Substitutions in a minibinder for a DUF985 protein

The starting design is a 63-residue minibinder that rests an N-terminal loop and two helices against its target, a DUF985 domain-containing protein from the Terrabacteria group.

Target sequence: MTHEHAAPSERPELAATLDLAPHPEGGWFRETWRSGVEFEPPGYGSPRPSATAIYYLLVPGERSRWHRVRSAELWLWHSGGPLELRLGGAGPRPAQEVDVVLLGPDVDRGERPQAIVPARTWQTAEPLGAEPVLVTCIVSPGFDYADFEMPQ

Starting design: MFGEMDFESLEEFAEFVKEFIEAWEKYYEEAKEKGKKELARELKENIEYGKRVYKALKKEIEQ

Backbone model:
Amino acid sequence: MTHEHAAPSERPELAATLDLAPHPEGGWFRETWRSGVEFEPPGYGSPRPSATAIYYLLVPGERSRWHRVRSAELWLWHSGGPLELRLGGAGPRPAQEVDVVLLGPDVDRGERPQAIVPARTWQTAEPLGAEPVLVTCIVSPGFDYADFEMPQ
Amino acid sequence: MFGEMDFESLEEFAEFVKEFIEAWEKYYEEAKEKGKKELARELKENIEYGKRVYKALKKEIEQ
């Protein structure tokens, strides 16, 4: 099974302004907060901060490729156009039938400024419009490299 | 970040990891040049993680 692999692209202007670096899942990120409160969540194998937060930027043509995180994740829309977030369940691979959430400011048209991805739930996202989309993503318990997974 | 990724071969996976290390190193040098110490620290952590993954992959390839 051949993976689509993308070398990091040229850094968008907003990514340069916010000091964002490329993420292997796609897009541009920087950790903005790491809680000073640590604990040992059951089943994680090591301590975690109670939460971590990043800026995350997707420009048109980029996507957050299918991935999941052991912890629940909160997406908070900040600017740009609508972002389509697809949830693929908690099975061994993303489900063919997905749940769709539209992140954005237009509540009257079904967009929501925040969304919650449950723990261990497959997720993917892409901008629907022509503008870069900036969000904050918060992971709780906080992010560790060991918690991140892409499909086989 | 490089958790359980599906690649055709270990060599392909190693190359993917190497490309991200190189990108992060570029931004790390920029951060140092501009005196952005906290950003540089974060990038250094990403780079060190990537290098650990790359080293493990190279060891597997050589066995």

The binder's loop reaches target P24, F29 and Y145 through M1, and target M150 through M5. Helix 1 lays F16, F20, W24 and Y27 along a surface that includes target P8 and P22 to P24. Binder K36, between the helices, forms a salt bridge with target D19. In helix 2, L39 and E42 lie against target R30, while N46 and Y49 meet target Y145.

All structures and binding effects here are predictions from scoring modelled interfaces, and none is measured. Each variant is compared with its parent, the best design up to that point. Substitutions are always in the binder.

1. The first variant combines M1Y, F20V and Y27W, and it scores far below the parent. The model cannot place it on the target with confidence. In the parent, binder F20 covers target P8 and P22 to P24, and Y27 meets target R11, P22 and W28. Aromatic rings pack well on proline, so shrinking F20 may be costly, but the larger side chains at positions 1 and 27 could also be responsible.

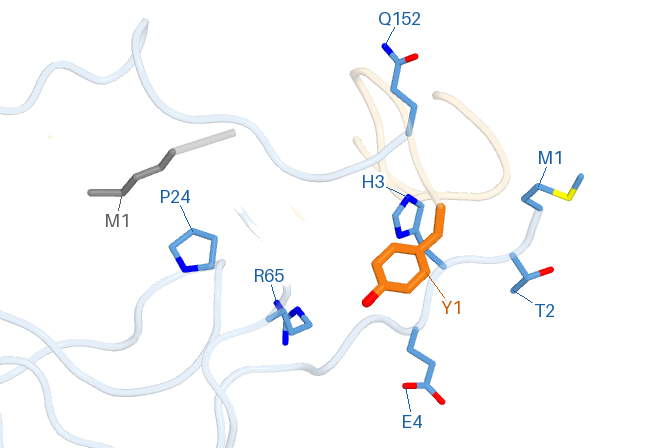
M1Y, with the variant laid onto the parent's pose near target P24, R65 and Q152, showing the old side chain in gray, the new one in orange and target residues in blue. Each close-up shows one of several predicted models, with close polar atoms joined by dashes; a bond that most other predictions lack is treated as absent in the text.

2. F13K is predicted to bind better, and it becomes the parent. Neither side chain at this helix 1 position keeps any steady contact with the target, so the interface does not explain the gain. One possibility is that lysine, which favors helices and is easily solvated, suits the binder's own structure.

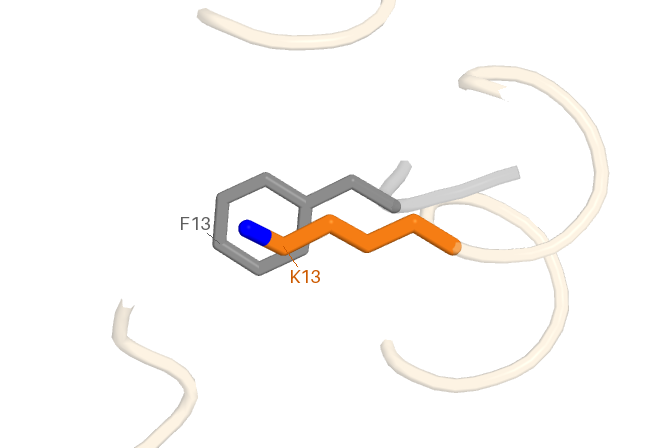
F13K, with no target residue near enough to draw.

3. Y49R is predicted to be harmful. The helix 2 tyrosine packs against target Y145, whereas arginine forms a salt bridge with target E31 and lies against the like-charged target R34. The binder shifts, gaining some contacts near the target's C-terminus while its M1 leaves target P24, F29 and Y145. The new charge pair apparently does not repay the lost packing and nearby repulsion.

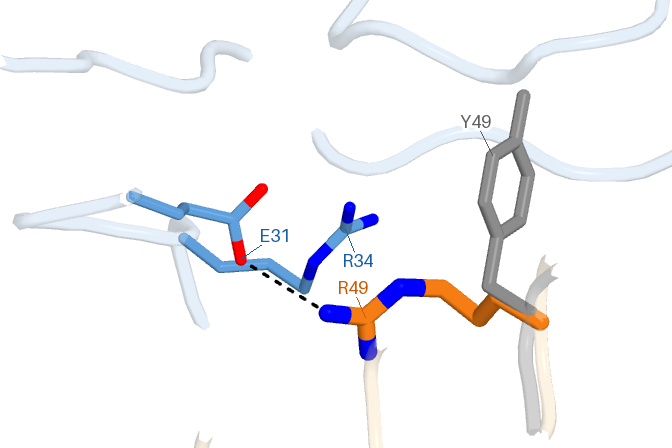
Y49R beside target E31 and R34, with the parent laid onto the variant's pose.

4. With G50M, the design scores far below the parent. The glycine in helix 2 has no steady target contact, and methionine only grazes target P24. Elsewhere, binder M1 loses target F29 and binder M5 picks up target R65. These small changes hardly account for so large a drop, though there may be little room for a side chain here.

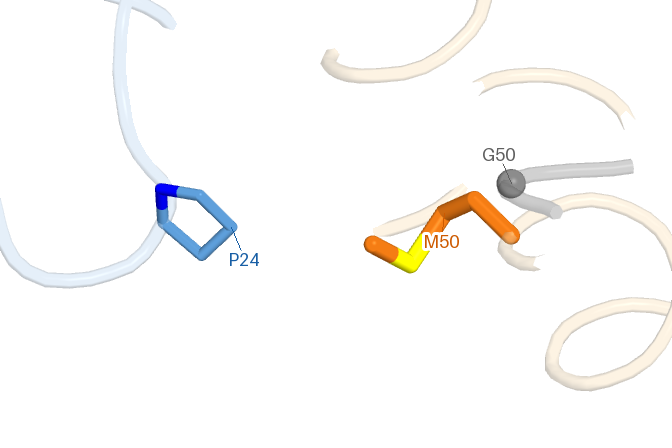
G50M near target P24.

5. Together, E8F, E19Y and L39F are predicted to bind much worse. In the loop, binder position 8 trades target M1 for H3. Y19 in helix 1 settles on target A7, which the glutamate only brushes, and F39 in helix 2 keeps target D19 while exchanging R30 for L20 and A21. The pose shifts, and binder E4, M5 and F7 lose contacts. This variant alone cannot show which substitution is responsible.

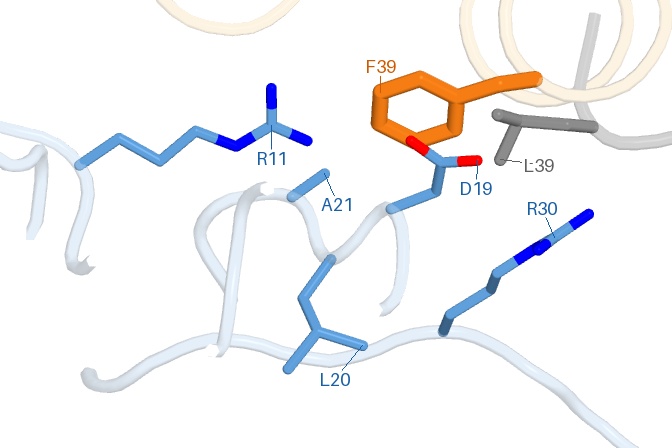
L39F among target R11, D19, L20, A21 and R30.

6. A variant carrying D6E, F16Y and E38R also scores far below the parent. Binder E6 just reaches target P94, and position 38 has no steady contact before or after. Y16 keeps the phenylalanine's packing on target H5 and P24, adds target A6 and hydrogen-bonds to the P24 backbone. Burying a hydroxyl can cost more than its hydrogen bond returns, but the contacts give no clear cause for the loss.

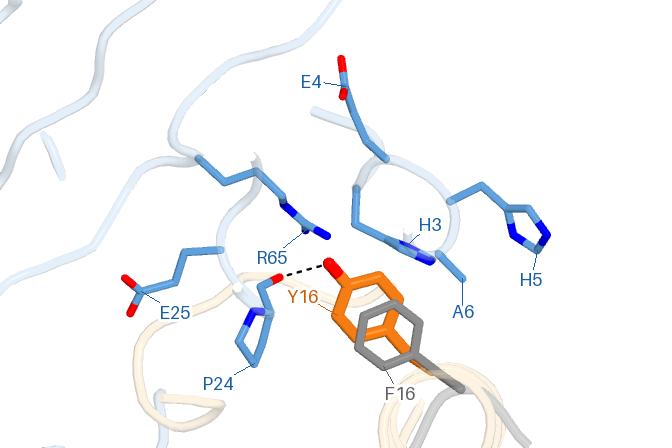
F16Y near target H5, A6 and P24.

7. On its own, L39F is predicted to be helpful, and it joins F13K in the parent. Leucine packs on target D19 and R30, and phenylalanine keeps both while reaching target L20. The broader ring probably fills this patch more completely. Binder E4 also gains packing on target F148 and M150, although binder N46 loses its hydrogen bond to target Y145. The drop in variant 5 therefore probably involves the other substitutions.

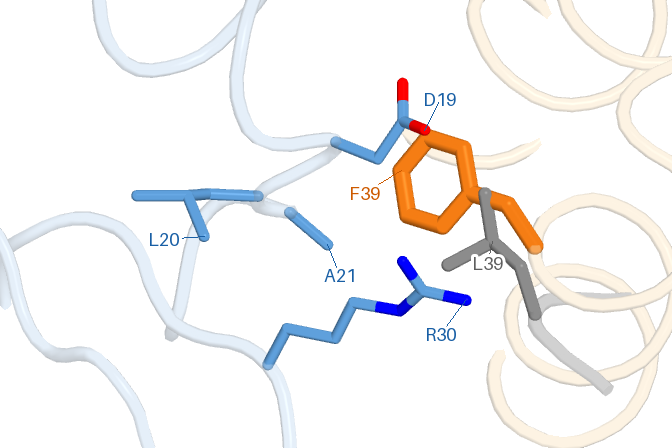
L39F against target D19, L20, A21 and R30.

8. The combination of E4G, M5I and F16A is predicted to bind much worse. All three reduce the binder's reach. G4 loses target F148 and only skims M150, I5 keeps target P24 but loses H5, and A16 gives up target H5 and P24, scarcely meeting A6. Binder D6 and F7 also release target H5. Thinner packing across this region is a likely cause, though no single substitution can be blamed.

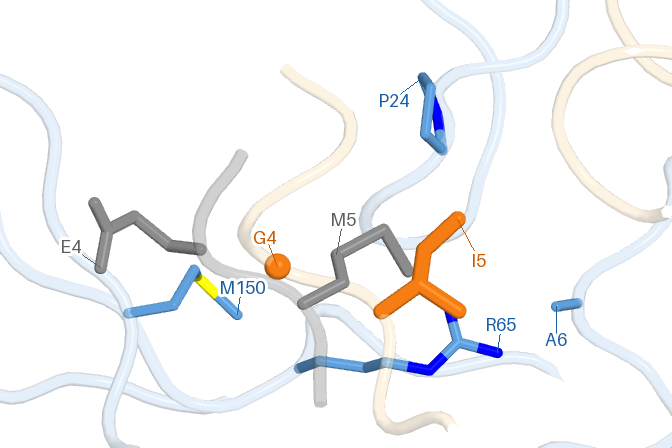
M5I and E4G near target A6, P24, R65 and M150, with the parent laid onto the variant's pose.

9. K36N scores below the parent. The loop lysine both packs against target D19 and forms a salt bridge with it, while the shorter, neutral asparagine offers only a hydrogen bond. Binder F39 and E42 gain contacts, but binder E4 and M5 lose some. Giving up the charge pair plausibly contributes to the decline.

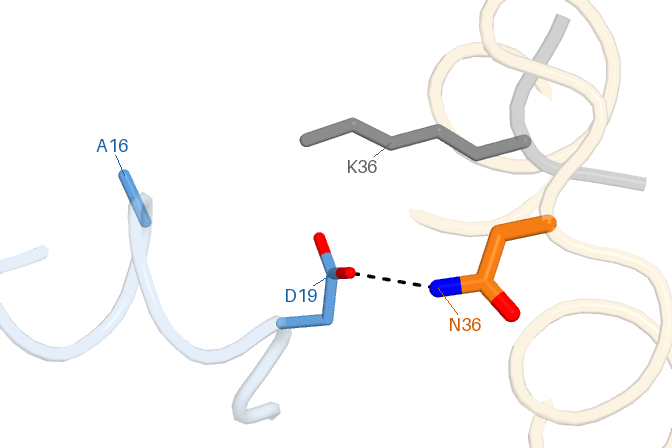
K36N near target A16 and D19.

10. K18E is predicted to be harmless, scoring about level with the parent, and is not kept. Neither residue at this helix 1 position steadily touches the target, which may be why reversing the charge matters so little.

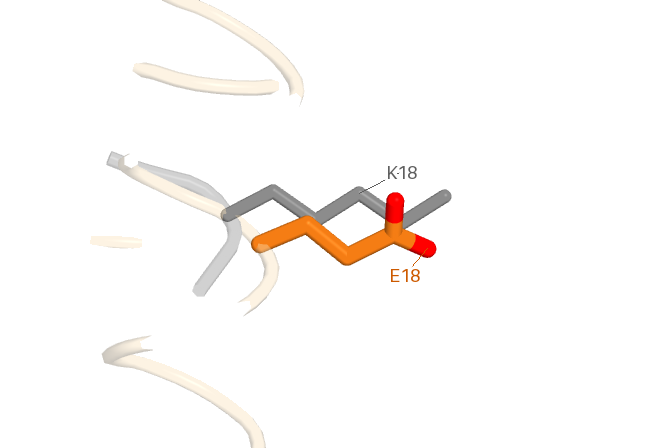
K18E, with no target residue within drawing range.

11. Tested alone, E19Y scores far below the parent. The glutamate only brushes target A7 and P8, whereas tyrosine packs on target A6 and A7 and hydrogen-bonds to the A7 backbone. Meanwhile, binder F16 loses target A6, binder D6 loses its backbone hydrogen bond to target H5, and binder E4 loses target F148. The ring may draw the target's N-terminal loop away from better partners, and it could have contributed to the drop in variant 5.

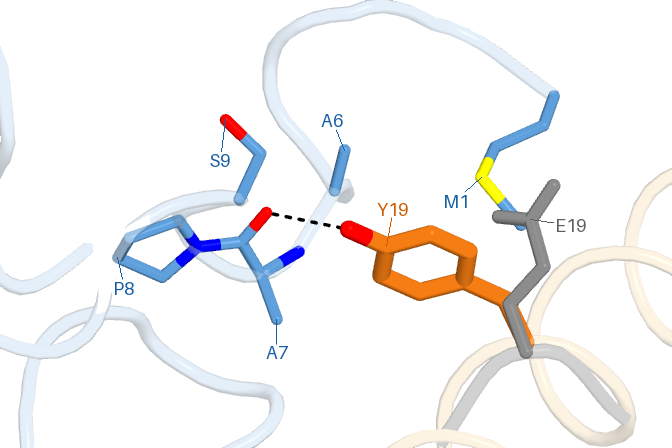
E19Y beside target A6, A7 and P8.

12. D6E leaves predicted binding essentially unchanged, and the parent stays. Both residues hydrogen-bond to target H5 through the binder's backbone, so a longer side chain with the same charge probably makes little difference. Although the parent has since changed, this points toward F16Y or E38R as the source of the loss in variant 6.

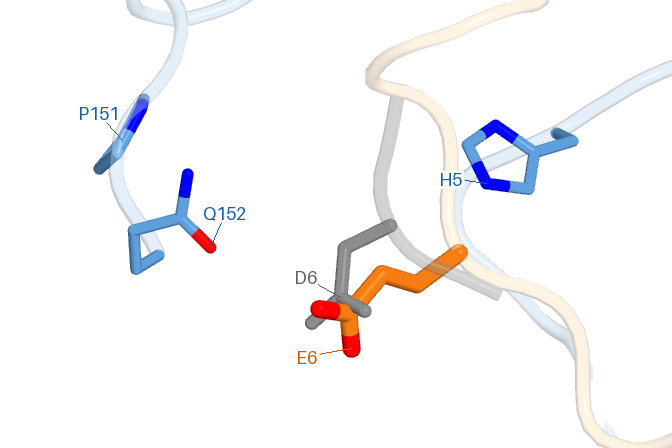
D6E near target H5, P151 and Q152.

13. E4W, K36Y and F39I together are predicted to be very harmful. No reliable pose emerges, so the new contacts are unknown. In the parent, binder E4 packs on target F148 and M150, K36 pairs with target D19, and F39 covers target D19, L20 and R30. Crowding at position 4, lost charge at 36 and a smaller, branched side chain at 39 are all possible causes.

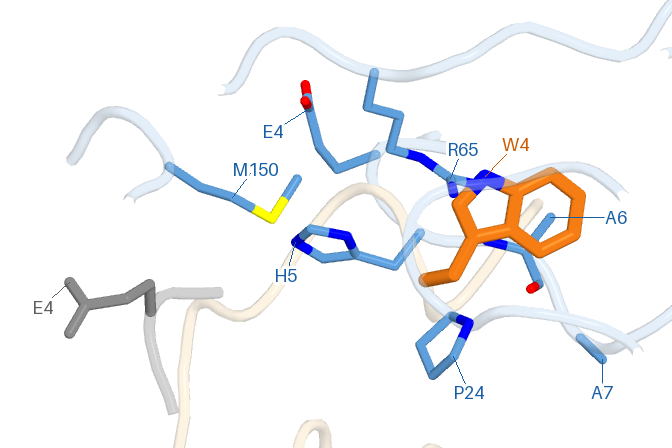
E4W near target H5, P24, R65 and M150, with the variant laid onto the parent's pose.

14. N46Q is predicted to bind worse. In this parent, the helix 2 asparagine only grazes target A21. Glutamine extends that light contact to target F29, while binder E4 loses target F148. The extra length seems to bring no useful interaction, though the contacts explain little of the decline.

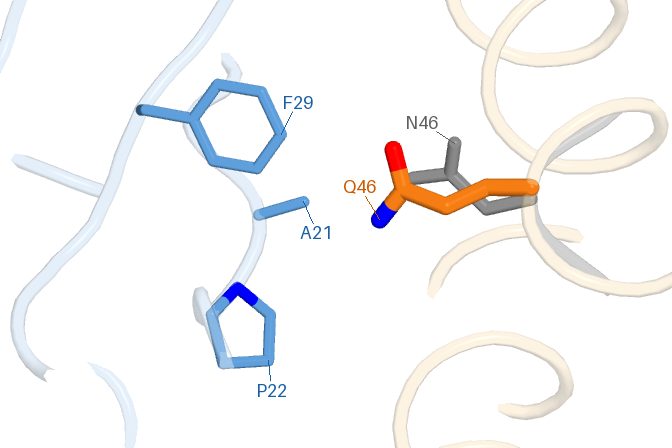
N46Q near target A21, P22 and F29.

15. L43E likewise scores below the parent. Both side chains make only glancing contact with target A21, so the interface offers no direct explanation. Glutamate may be poorly solvated beside that nonpolar residue, or the leucine may help hold the binder's helices together.

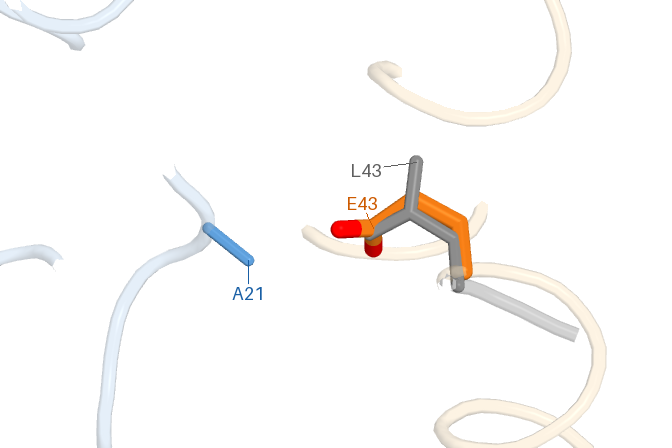
L43E next to target A21.

16. A variant with K18E, K36N and E42F is predicted to bind better and becomes the parent. Binder E18 has no steady target contact, and N36 again replaces the salt bridge to target D19 with a hydrogen bond. In helix 2, F42 exchanges a salt bridge with target R30 for packing across target F29, R30 and E31. Binder M1 regains target F29 and F39 reaches target A21, though binder E4, M5 and F16 each lose some packing. Since K18E alone is neutral and K36N alone is harmful on the same parent, E42F is the likeliest source of the gain, but it is not tested separately.

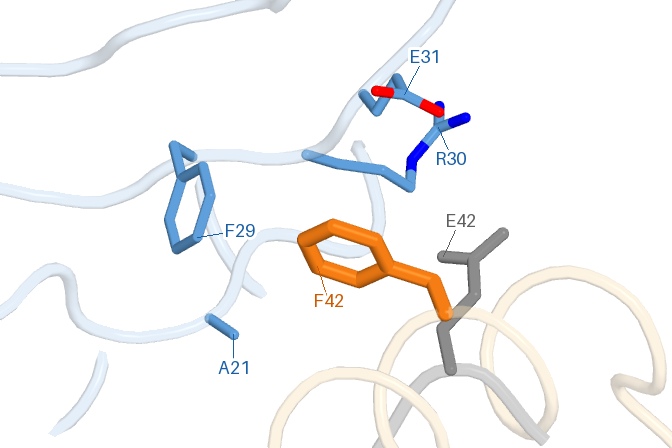
E42F beside target A21, F29, R30 and E31.

The best design overall is variant 16, which carries F13K, K18E, K36N, L39F and E42F. It scores far above the starting design, and its interface is modelled with confidence.

Final design: MFGEMDFESLEEKAEFVEEFIEAWEKYYEEAKEKGNKEFARFLKENIEYGKRVYKALKKEIEQ

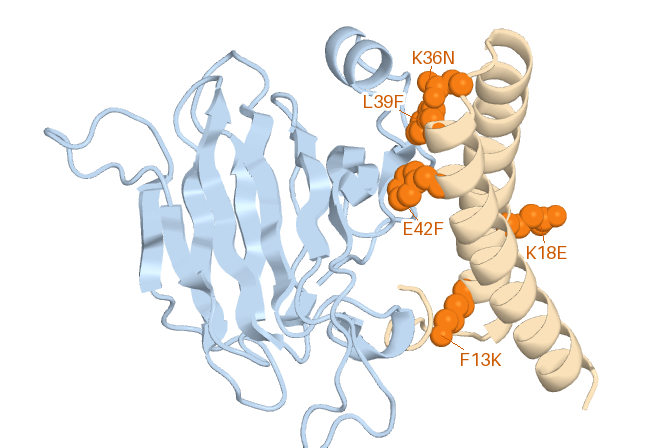
The whole final complex, with the target in pale blue, the binder in pale orange and side chains that differ from the start as orange spheres.

For this target, the predictions favor broad aromatic packing. Binder F16, F20, W24 and Y27 cover the proline-rich surface around target P8, P22 and P24, and W24 also hydrogen-bonds to the P22 backbone. On helix 2, phenylalanine is favored at position 39, over target D19 to A21 and R30, and probably at 42, over target F29 to E31. Binder M1, N46 and Y49 gather around target Y145, while E4 and M5 hold the stretch from target F148 to M150.

Binder position 36 appears to want a polar partner for target D19, with lysine scoring above asparagine when they are compared directly. Away from the interface, lysine is favored over phenylalanine at 13, and either lysine or glutamate serves at 18. The predictions disfavor tyrosine at 19, glutamate at 43, glutamine at 46, arginine at 49 and methionine at 50, as well as trimming positions 4, 5 and 16 together. A new hydrogen bond or salt bridge does not by itself improve predicted binding, and it should be weighed against the packing it displaces.